User: The target is acylphosphatase from Desulfobulbales.

Target sequence: MSAQRMRALVHGQVQGVFFREHTRRQAHALDLRGWVRNRPDGTVETVFEGTPQSVSRMSSWLWLGSPMARVLRVETNEEVIGDLLPSGFEIRF

Starting nanobody, numbered sequentially along the chain: EVQLVESGGGLVQAGESLRLSCAASGSSIATAAAGWYRQPPGKQREGVAAIDIFGTTDYAESVKGRFAISKANAKNTVYLQMNSLRPEDTAVYYCKVAANSRGYWGQGTQVTVSS

Predicted starting complex, target first:
């Protein structure tokens, strides 16, 4: 199966609510590589790569997020796989 | 199109239990993540409990040990079991389901806990 890479920008009350840690846990369970970070504008940005099925499931889960998050909108863009992602899934600061 | 209908709210006394139901239609929730949120009087909506796509649950600190979220895929329904209710649990409770790369909300059900 071919890999797919997705970039997502999560809007809402999504920082300071353990969103990044929960994203990493989901990514690990879905066997996705990539990263997640807080952006200065209050959004959470994540890039995740794996099977299309895992990418689709992660994209859906982001609409819920961590239990304390209030997700208002998720913007997704599929990316062309070119640059290497780090192995595993990491939280970036 | 996913539709969510919450039920099971009402007036109860402190220390009692309620079970909320969130019946989904229009799509299966078998692989969906879901959560319960509440809006106390005069406050913003806040997260209460979540169940992820693998069935792992997480809770707000104020409800840990008292509330339990679950999903019954055969009934296409998400539940929130609320035990040892306190007056501060008074709120409109909303179900949210994350599926089809979208978020869906129910209309809410009122829970009122009297001392």
């Amino acid at each position: 199966m071919s890999a797919q890479r997705m970039r997502a920008l999560v809007h809402g009350q999504v920082q300071g609510v353990f969103f990044r840690e929960h994203t990493r846990r989901q990514a690990h369970a879905l066997d996705l590589r990539g990263w997640v970070r807080n952006r200065p504008d209050g959004t959470v940005e994540t890039v995740f790569e794996g099977t299309p099925q895992s990418v689709s499931r992660m994209s859906s889960w982001l609409w819920l997020g961590s239990p304390m998050a209030r997700v208002l909108r998720v913007e997704t863009n599929e990316e062309v796989i070119g640059d290497l992602l780090p192995s595993g899934f990491e939280i970036r600061f | 199109e996913v539709q969510l209908v919450e039920s099971g709210g009402g007036l109860v006394q402190a220390g009692e239990s309620l079970r909320l139901s969130c019946a989904a239609s229009g799509s299966s929730i078998a692989t969906a993540a879901a959560g319960w949120y509440r809006q106390p009087p005069g406050k913003q909506r806040e997260g209460v409990a979540a169940i992820d796509i693998f069935g792992t649950t997480d809770y707000a600190e104020s409800v840990k040990g008292r509330f339990a979220i679950s999903k019954a895929n055969a009934k296409n329904t998400v539940y929130l079991q609320m035990n040892s209710l306190r007056p501060e649990d008074t709120a409109v409770y909303y179900c949210k389901v994350a599926a089809n790369s979208r978020g869906y909300w129910g209309q809410g059900t009122q829970v009122t806990v009297s001392s």

The structures and the changes in binding all come from computation, not measurement. What does D58→S + K96→G + S101→N do to the nanobody?

Model: It is predicted to weaken binding greatly. In the parent sequence, CDR2 residue D58 rests on target P67. In CDR3, K96 lies against target L64 and hydrogen-bonds to the backbone of W63 and V71, while the S101 backbone bonds to target S60 and W63. The mutant has no reliable pose. Losing the lysine is a plausible cause, but the edits cannot be separated.

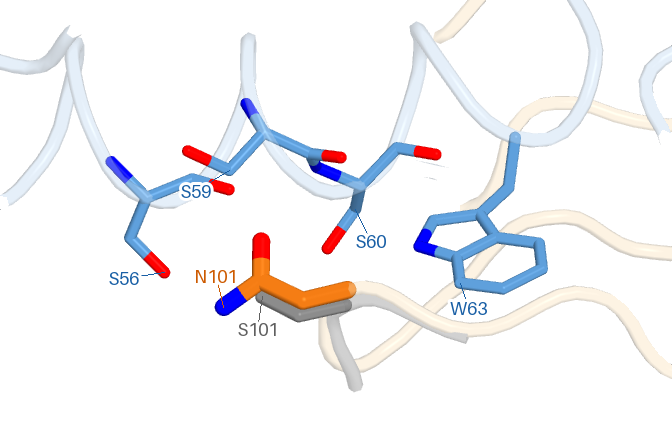
S101→N near target S56, S59, S60 and W63, with the mutant overlaid on the earlier pose (old side chain gray, new one orange, target blue). These views use one predicted model apiece and draw its polar contacts as dashes; only those that persist from model to model count as bonds in the text.

User: What about A34→F + G35→W in CDR1?

Model: Predicted binding is far weaker. Both small residues only graze target L64, and with aromatic rings in their place the nanobody cannot be positioned with confidence. The rings may crowd the interface or the nanobody's own core.

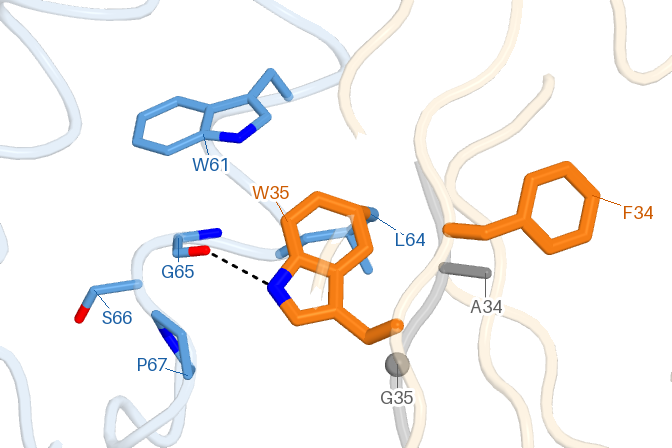
A34→F + G35→W beside target W61, L64, G65, S66 and P67.

User: And T31→E + F54→S?

Model: This pair is predicted to strengthen binding, and it becomes the parent sequence. In CDR1, T31 hardly reaches target R57, whereas the longer glutamate lies against it, presumably helped by their opposite charges. In CDR2, serine gives up the ring's packing on target A29 and L30. Binder D52 gains a salt bridge to target R25 and binder T56 settles against that arginine, while hydrogen bonds to target Q13 and V71 disappear.

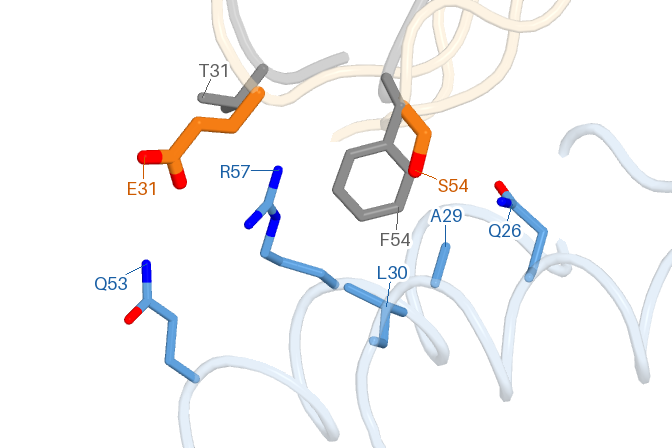
T31→E + F54→S with target Q26, A29, L30, Q53 and R57.

User: How does I53→V + G103→S fare?

Model: It is predicted to be severely damaging. In CDR2, I53 packs against target L30 and bonds to Q26 through its backbone, while G103 in CDR3 just brushes target W63. No dependable pose emerges for the mutant. Valine offers less nonpolar surface and serine restricts a flexible backbone, so either could be responsible.

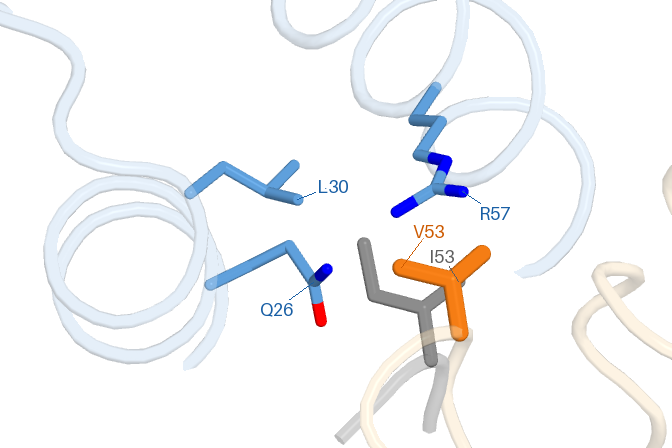
I53→V next to target Q26, L30 and R57.

User: What happens with S54→F alone?

Model: Predicted binding is essentially unchanged, so the parent sequence keeps serine. The ring covers target A29 and L30 again, and the bond from binder K96 to target V71 returns. However, binder E31 stops packing on target R57, and the D52 and T56 contacts with target R25 go. Since either residue serves at 54, the earlier gain probably came from T31→E.

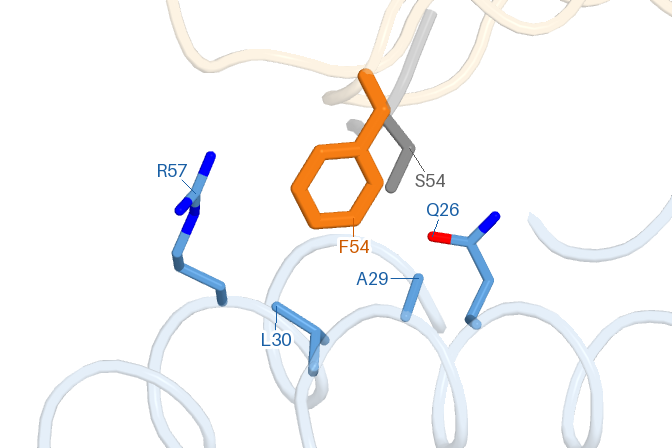
S54→F with target Q26, A29, L30 and R57.

User: And N100→K in CDR3?

Model: The edit is predicted to weaken binding. N100 makes a backbone hydrogen bond to target S60, which the lysine scarcely touches. A side-chain change that costs a backbone bond suggests that asparagine helps to shape the loop.

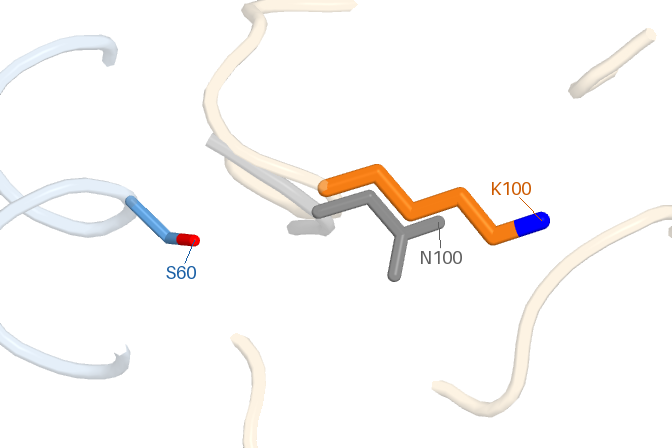
N100→K beside target S60.

User: What does I51→F + I53→Q + R102→V do?

Model: Binding is predicted to be much weaker, and the pose becomes uncertain. Binder I51 and R102 have only glancing contact with target L64 and W63, respectively, whereas I53 sits on target L30. A polar glutamine may suit that leucine poorly, though a ring at 51 could also disturb the fold.

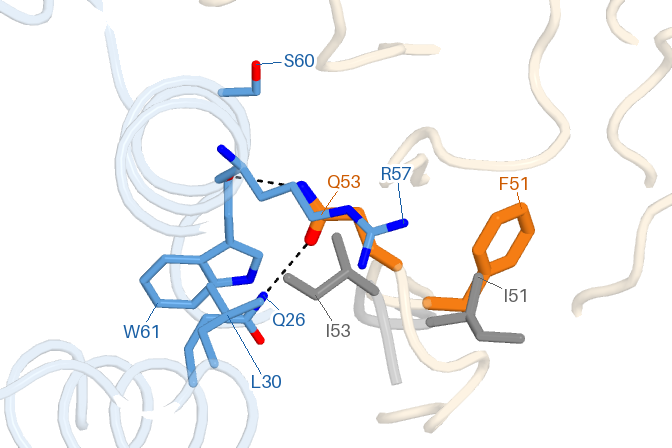
I51→F + I53→Q near target Q26, L30, R57, S60 and W61.

User: How about S101→H?

Model: It is predicted to be advantageous and joins the parent sequence. Histidine keeps the serine's backbone bonds to target S60 and W63. Its ring also lies on target S56, S59 and S60, and it hydrogen-bonds to both the side chain and the backbone of S56. A flat, polar ring seems well matched to this serine-rich face of the helix, covering it while supplying a bonding partner.

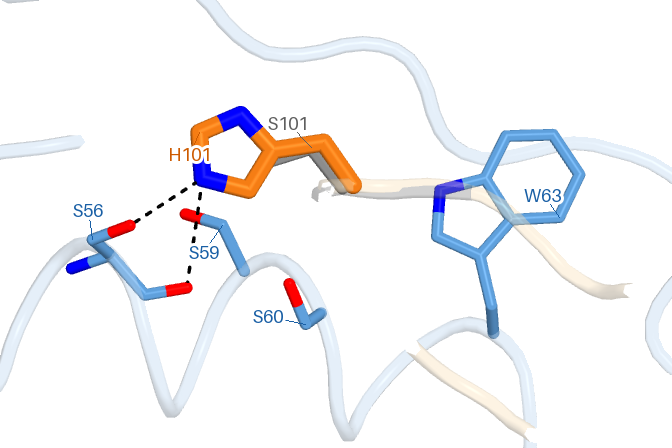
S101→H against target S56, S59, S60 and W63.

User: What about E31→D + A50→V + S54→F?

Model: Predicted binding is stronger, and all three edits carry forward. The salt bridge that E31 now forms with target R57 survives with aspartate, though the packing does not. In CDR2, V50 reaches target L64 as well as the P67 that alanine touched, and F54 covers target A29, L30 and R57. Binder A33 leaves target L64, and D52 and T56 lose their contacts with target R25. Added nonpolar packing may outweigh these losses, but no single edit can be credited.

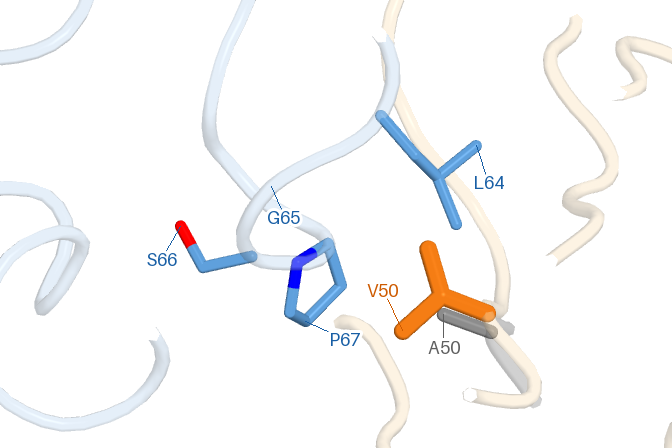
A50→V with target L64, G65, S66 and P67.

User: What does I53→V + G103→S do in this background?

Model: Again it is predicted to weaken binding sharply. I53 packs on target Q26 and R57, but valine keeps only R57. Although S103 now rests on target W63, binder F54 loses target R57, and H101 loses its packing on target S56 and its bond to that residue's backbone. The pair appears to loosen both CDR2 and CDR3.

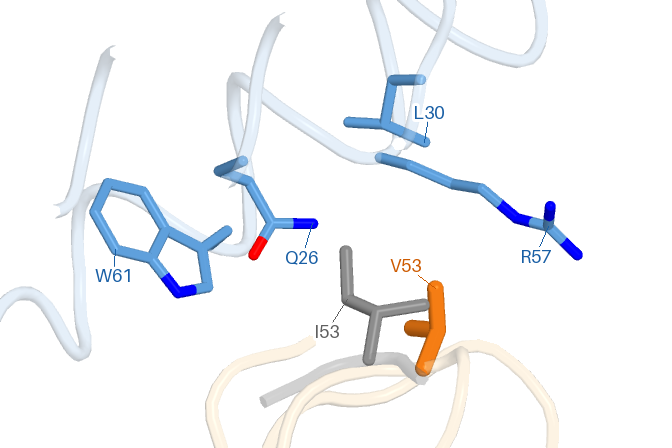
I53→V among target Q26, L30, R57 and W61.

User: And V50→M + Y59→W?

Model: This mutant is predicted to bind more weakly. Methionine adds target G65 and S66 to valine's contacts with L64 and P67, while W59 in CDR2 loses the tyrosine's faint touch on P67. The contacts do not explain the decline, and a wider footprint need not mean a better fit.

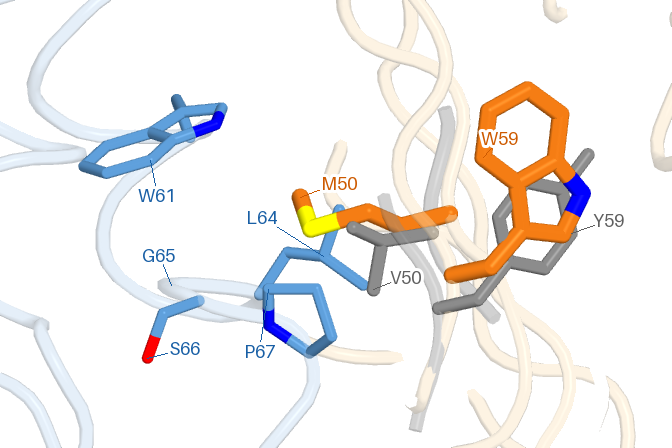
V50→M + Y59→W near target W61, L64, G65, S66 and P67.

User: What is the effect of A98→I?

Model: It is predicted to be highly damaging. The methyl group of A98, in CDR3, nestles against target W63 and L64, and isoleucine leaves no credible pose. Although this patch is hydrophobic, it probably lacks room for a larger, branched side chain.

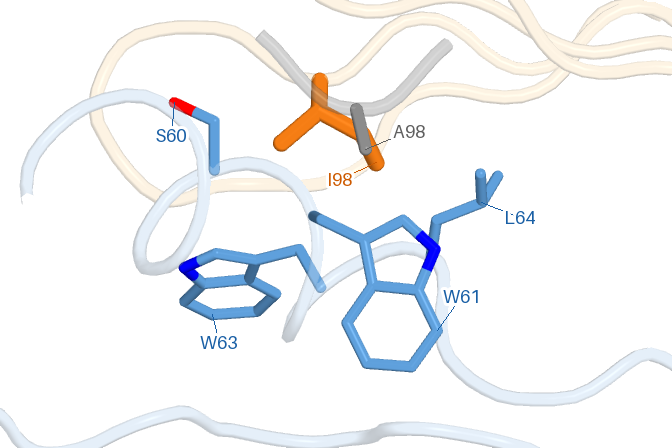
A98→I beside target S60, W61, W63 and L64.

User: How does A34→V + I53→V do?

Model: Predicted binding is much weaker. V34 only skims target L64, as alanine did, while V53 loses target Q26 and hardly meets R57. Binder F54 comes off target R57, A98 off L64, and N100 loses its bond to S60, despite regained bonds to target Q13 and V71. Valine at 53 recurs in poor mutants, which makes it suspect, but it has always come with another edit.

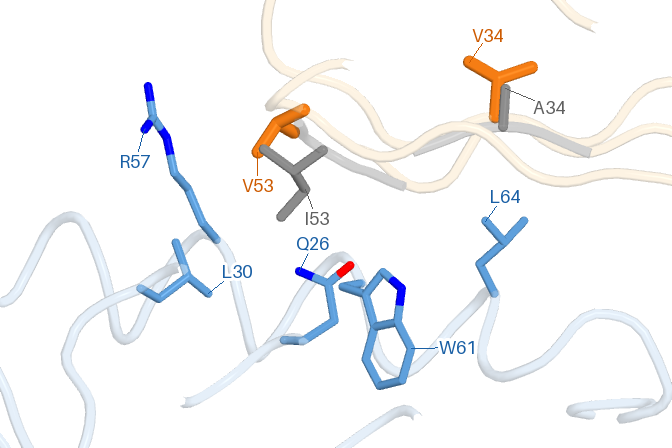
A34→V + I53→V with target Q26, L30, R57, W61 and L64.

User: And D31→G + R102→G + G103→L?

Model: Together they are predicted to weaken binding drastically, with no well-defined pose. Glycine at 31 cannot form the salt bridge to target R57. Binder R102 and G103 make little contact with target W63, but moving the glycine and adding a leucine could reshape CDR3.

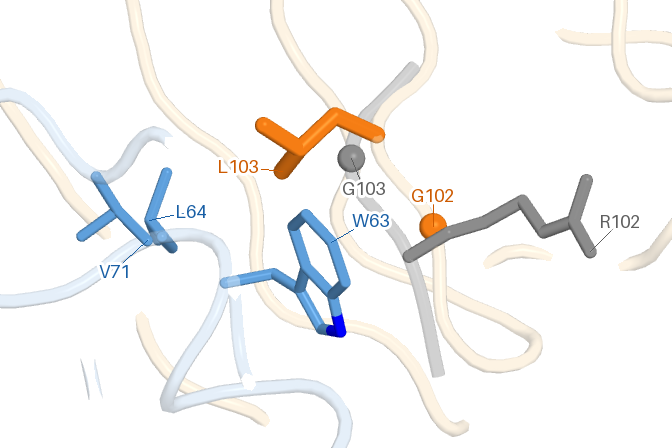
R102→G + G103→L near target W63, L64 and V71.

User: What about G35→A + T56→N?

Model: Predicted binding is far weaker. A35 now presses on target L64, which glycine only grazed, but binder Y37, in the framework, and K96 both lose their packing on that leucine. F54 also leaves target R57, and N56 drops threonine's light contact with target R25. Even a methyl at 35 may push L64 away from its other partners, though the edit at 56 could contribute.

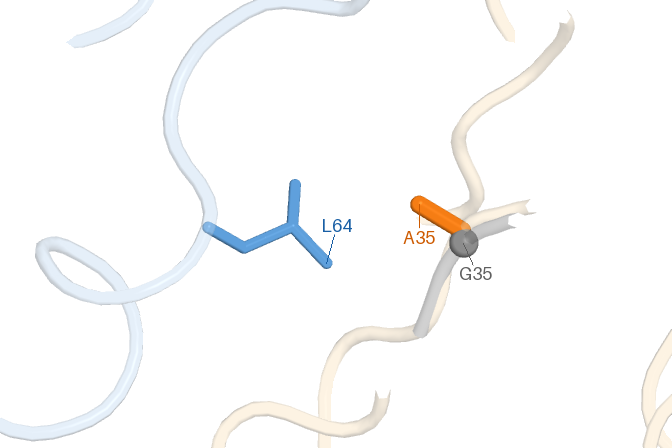
G35→A next to target L64.

User: What does I53→L do?

Model: It is predicted to strengthen binding, and the parent sequence takes it. Isoleucine packs on target Q26 and R57. Leucine also reaches L30 and W61 and makes backbone hydrogen bonds to Q26 and R57, while binder F54 gives up its contact with R57. The two side chains are the same size, so shape is the likely reason: leucine branches farther from the backbone and seems to fit deeper between the target's helices.

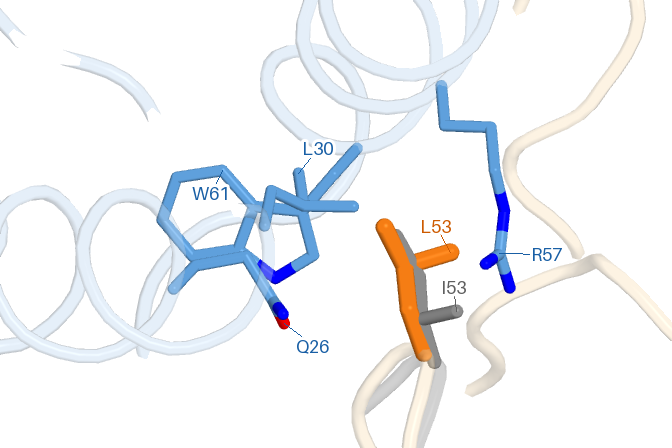
I53→L among target Q26, L30, R57 and W61.

User: And A98→V + A99→Y?

Model: The pair is predicted to be very damaging, and the mutant cannot be placed reliably. Binder A98 fits against target W63 and L64, while A99 sits at the edge of target S60. Crowding at 98 would agree with the isoleucine result, although the bulky tyrosine may interfere too.

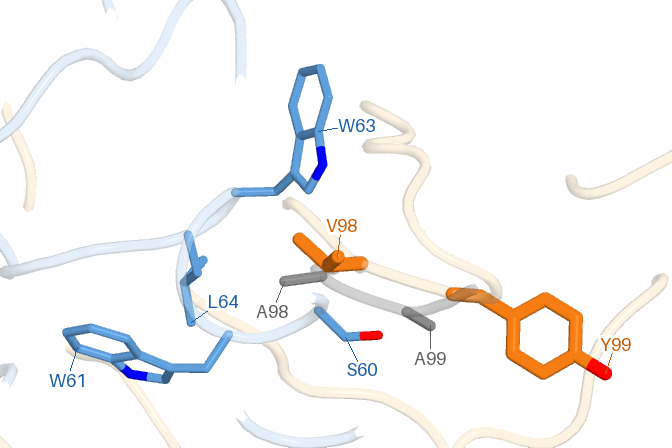
A98→V + A99→Y beside target S60, W61, W63 and L64.

User: How does F54→L fare?

Model: Predicted binding is weaker. Phenylalanine spans target A29 and L30, but leucine reaches only A29. Binder L53 also loses its packing on target Q26 and its backbone bond to R57, although D31 gains packing on R57. Serine served at 54 earlier, so the ring may matter mainly in this setting, where it could help to seat L53.

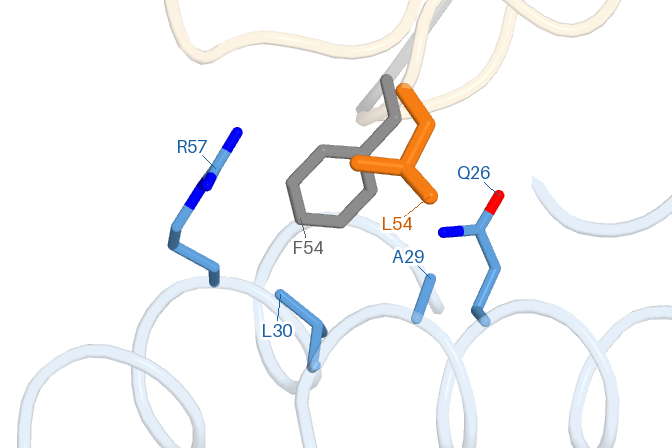
F54→L with target Q26, A29, L30 and R57.

User: What about L53→I + H101→G?

Model: It is predicted to weaken binding greatly. Isoleucine keeps only the packing on target R57, losing Q26, L30, W61 and leucine's backbone bonds. Glycine preserves the backbone bonds to target S60 and W63, but the histidine's packing and its bonds to S56 vanish. Each edit removes a side chain that was favorable on its own, so both probably contribute.

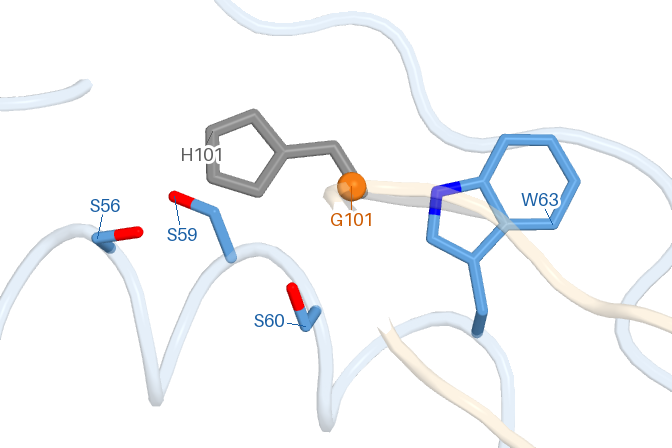
H101→G near target S56, S59, S60 and W63.

User: Which design is best overall, and what does this target want from a binder?

Model: The best design carries T31→D + A50→V + I53→L + S101→H relative to the start. Its predicted binding is far stronger, and its interface is modelled with confidence.

Its sequence is: EVQLVESGGGLVQAGESLRLSCAASGSSIADAAAGWYRQPPGKQREGVAVIDLFGTTDYAESVKGRFAISKANAKNTVYLQMNSLRPEDTAVYYCKVAANHRGYWGQGTQVTVSS

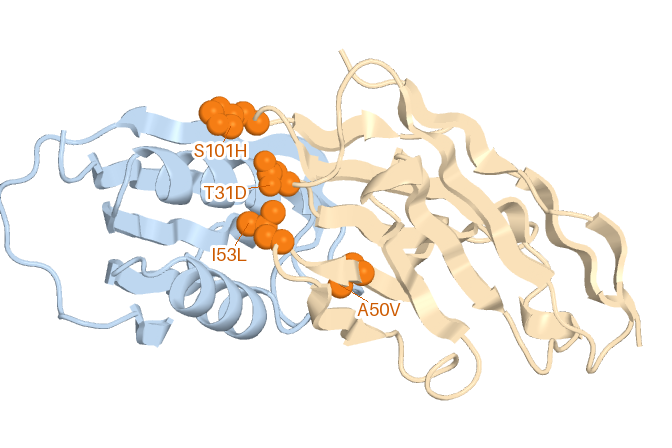
The whole final complex, with the target pale blue, the binder pale orange and the side chains that differ from the start as orange spheres.

The predictions favor leucine at binder position 53, among target Q26, L30, R57 and W61, with F54 beside it covering A29 and L30. At 101 they favor histidine, a polar ring against target S56, S59 and S60. These choices have the support of single edits, as do N100, whose backbone bonds to target S60, and the small A98 against W63 and L64.

With less direct evidence, they favor an acidic residue at 31 facing target R57 and a modest hydrophobic side chain at 50 against L64 and P67. The best design also keeps binder Y37 and K96 around target L64, with K96 bonding to the W63 backbone. Binder D52 rests on target Q26, and D58 pairs with R25 and touches H22 and P67.

The predictions argue against extra bulk at 98, lysine at 100 and leucine at 54. On the evidence of combined edits only, they also disfavor valine or glutamine at 53, enlarging A34 or G35, and replacing G103. Overall they favor side chains that fill the space between the target's helices while leaving room around its L64.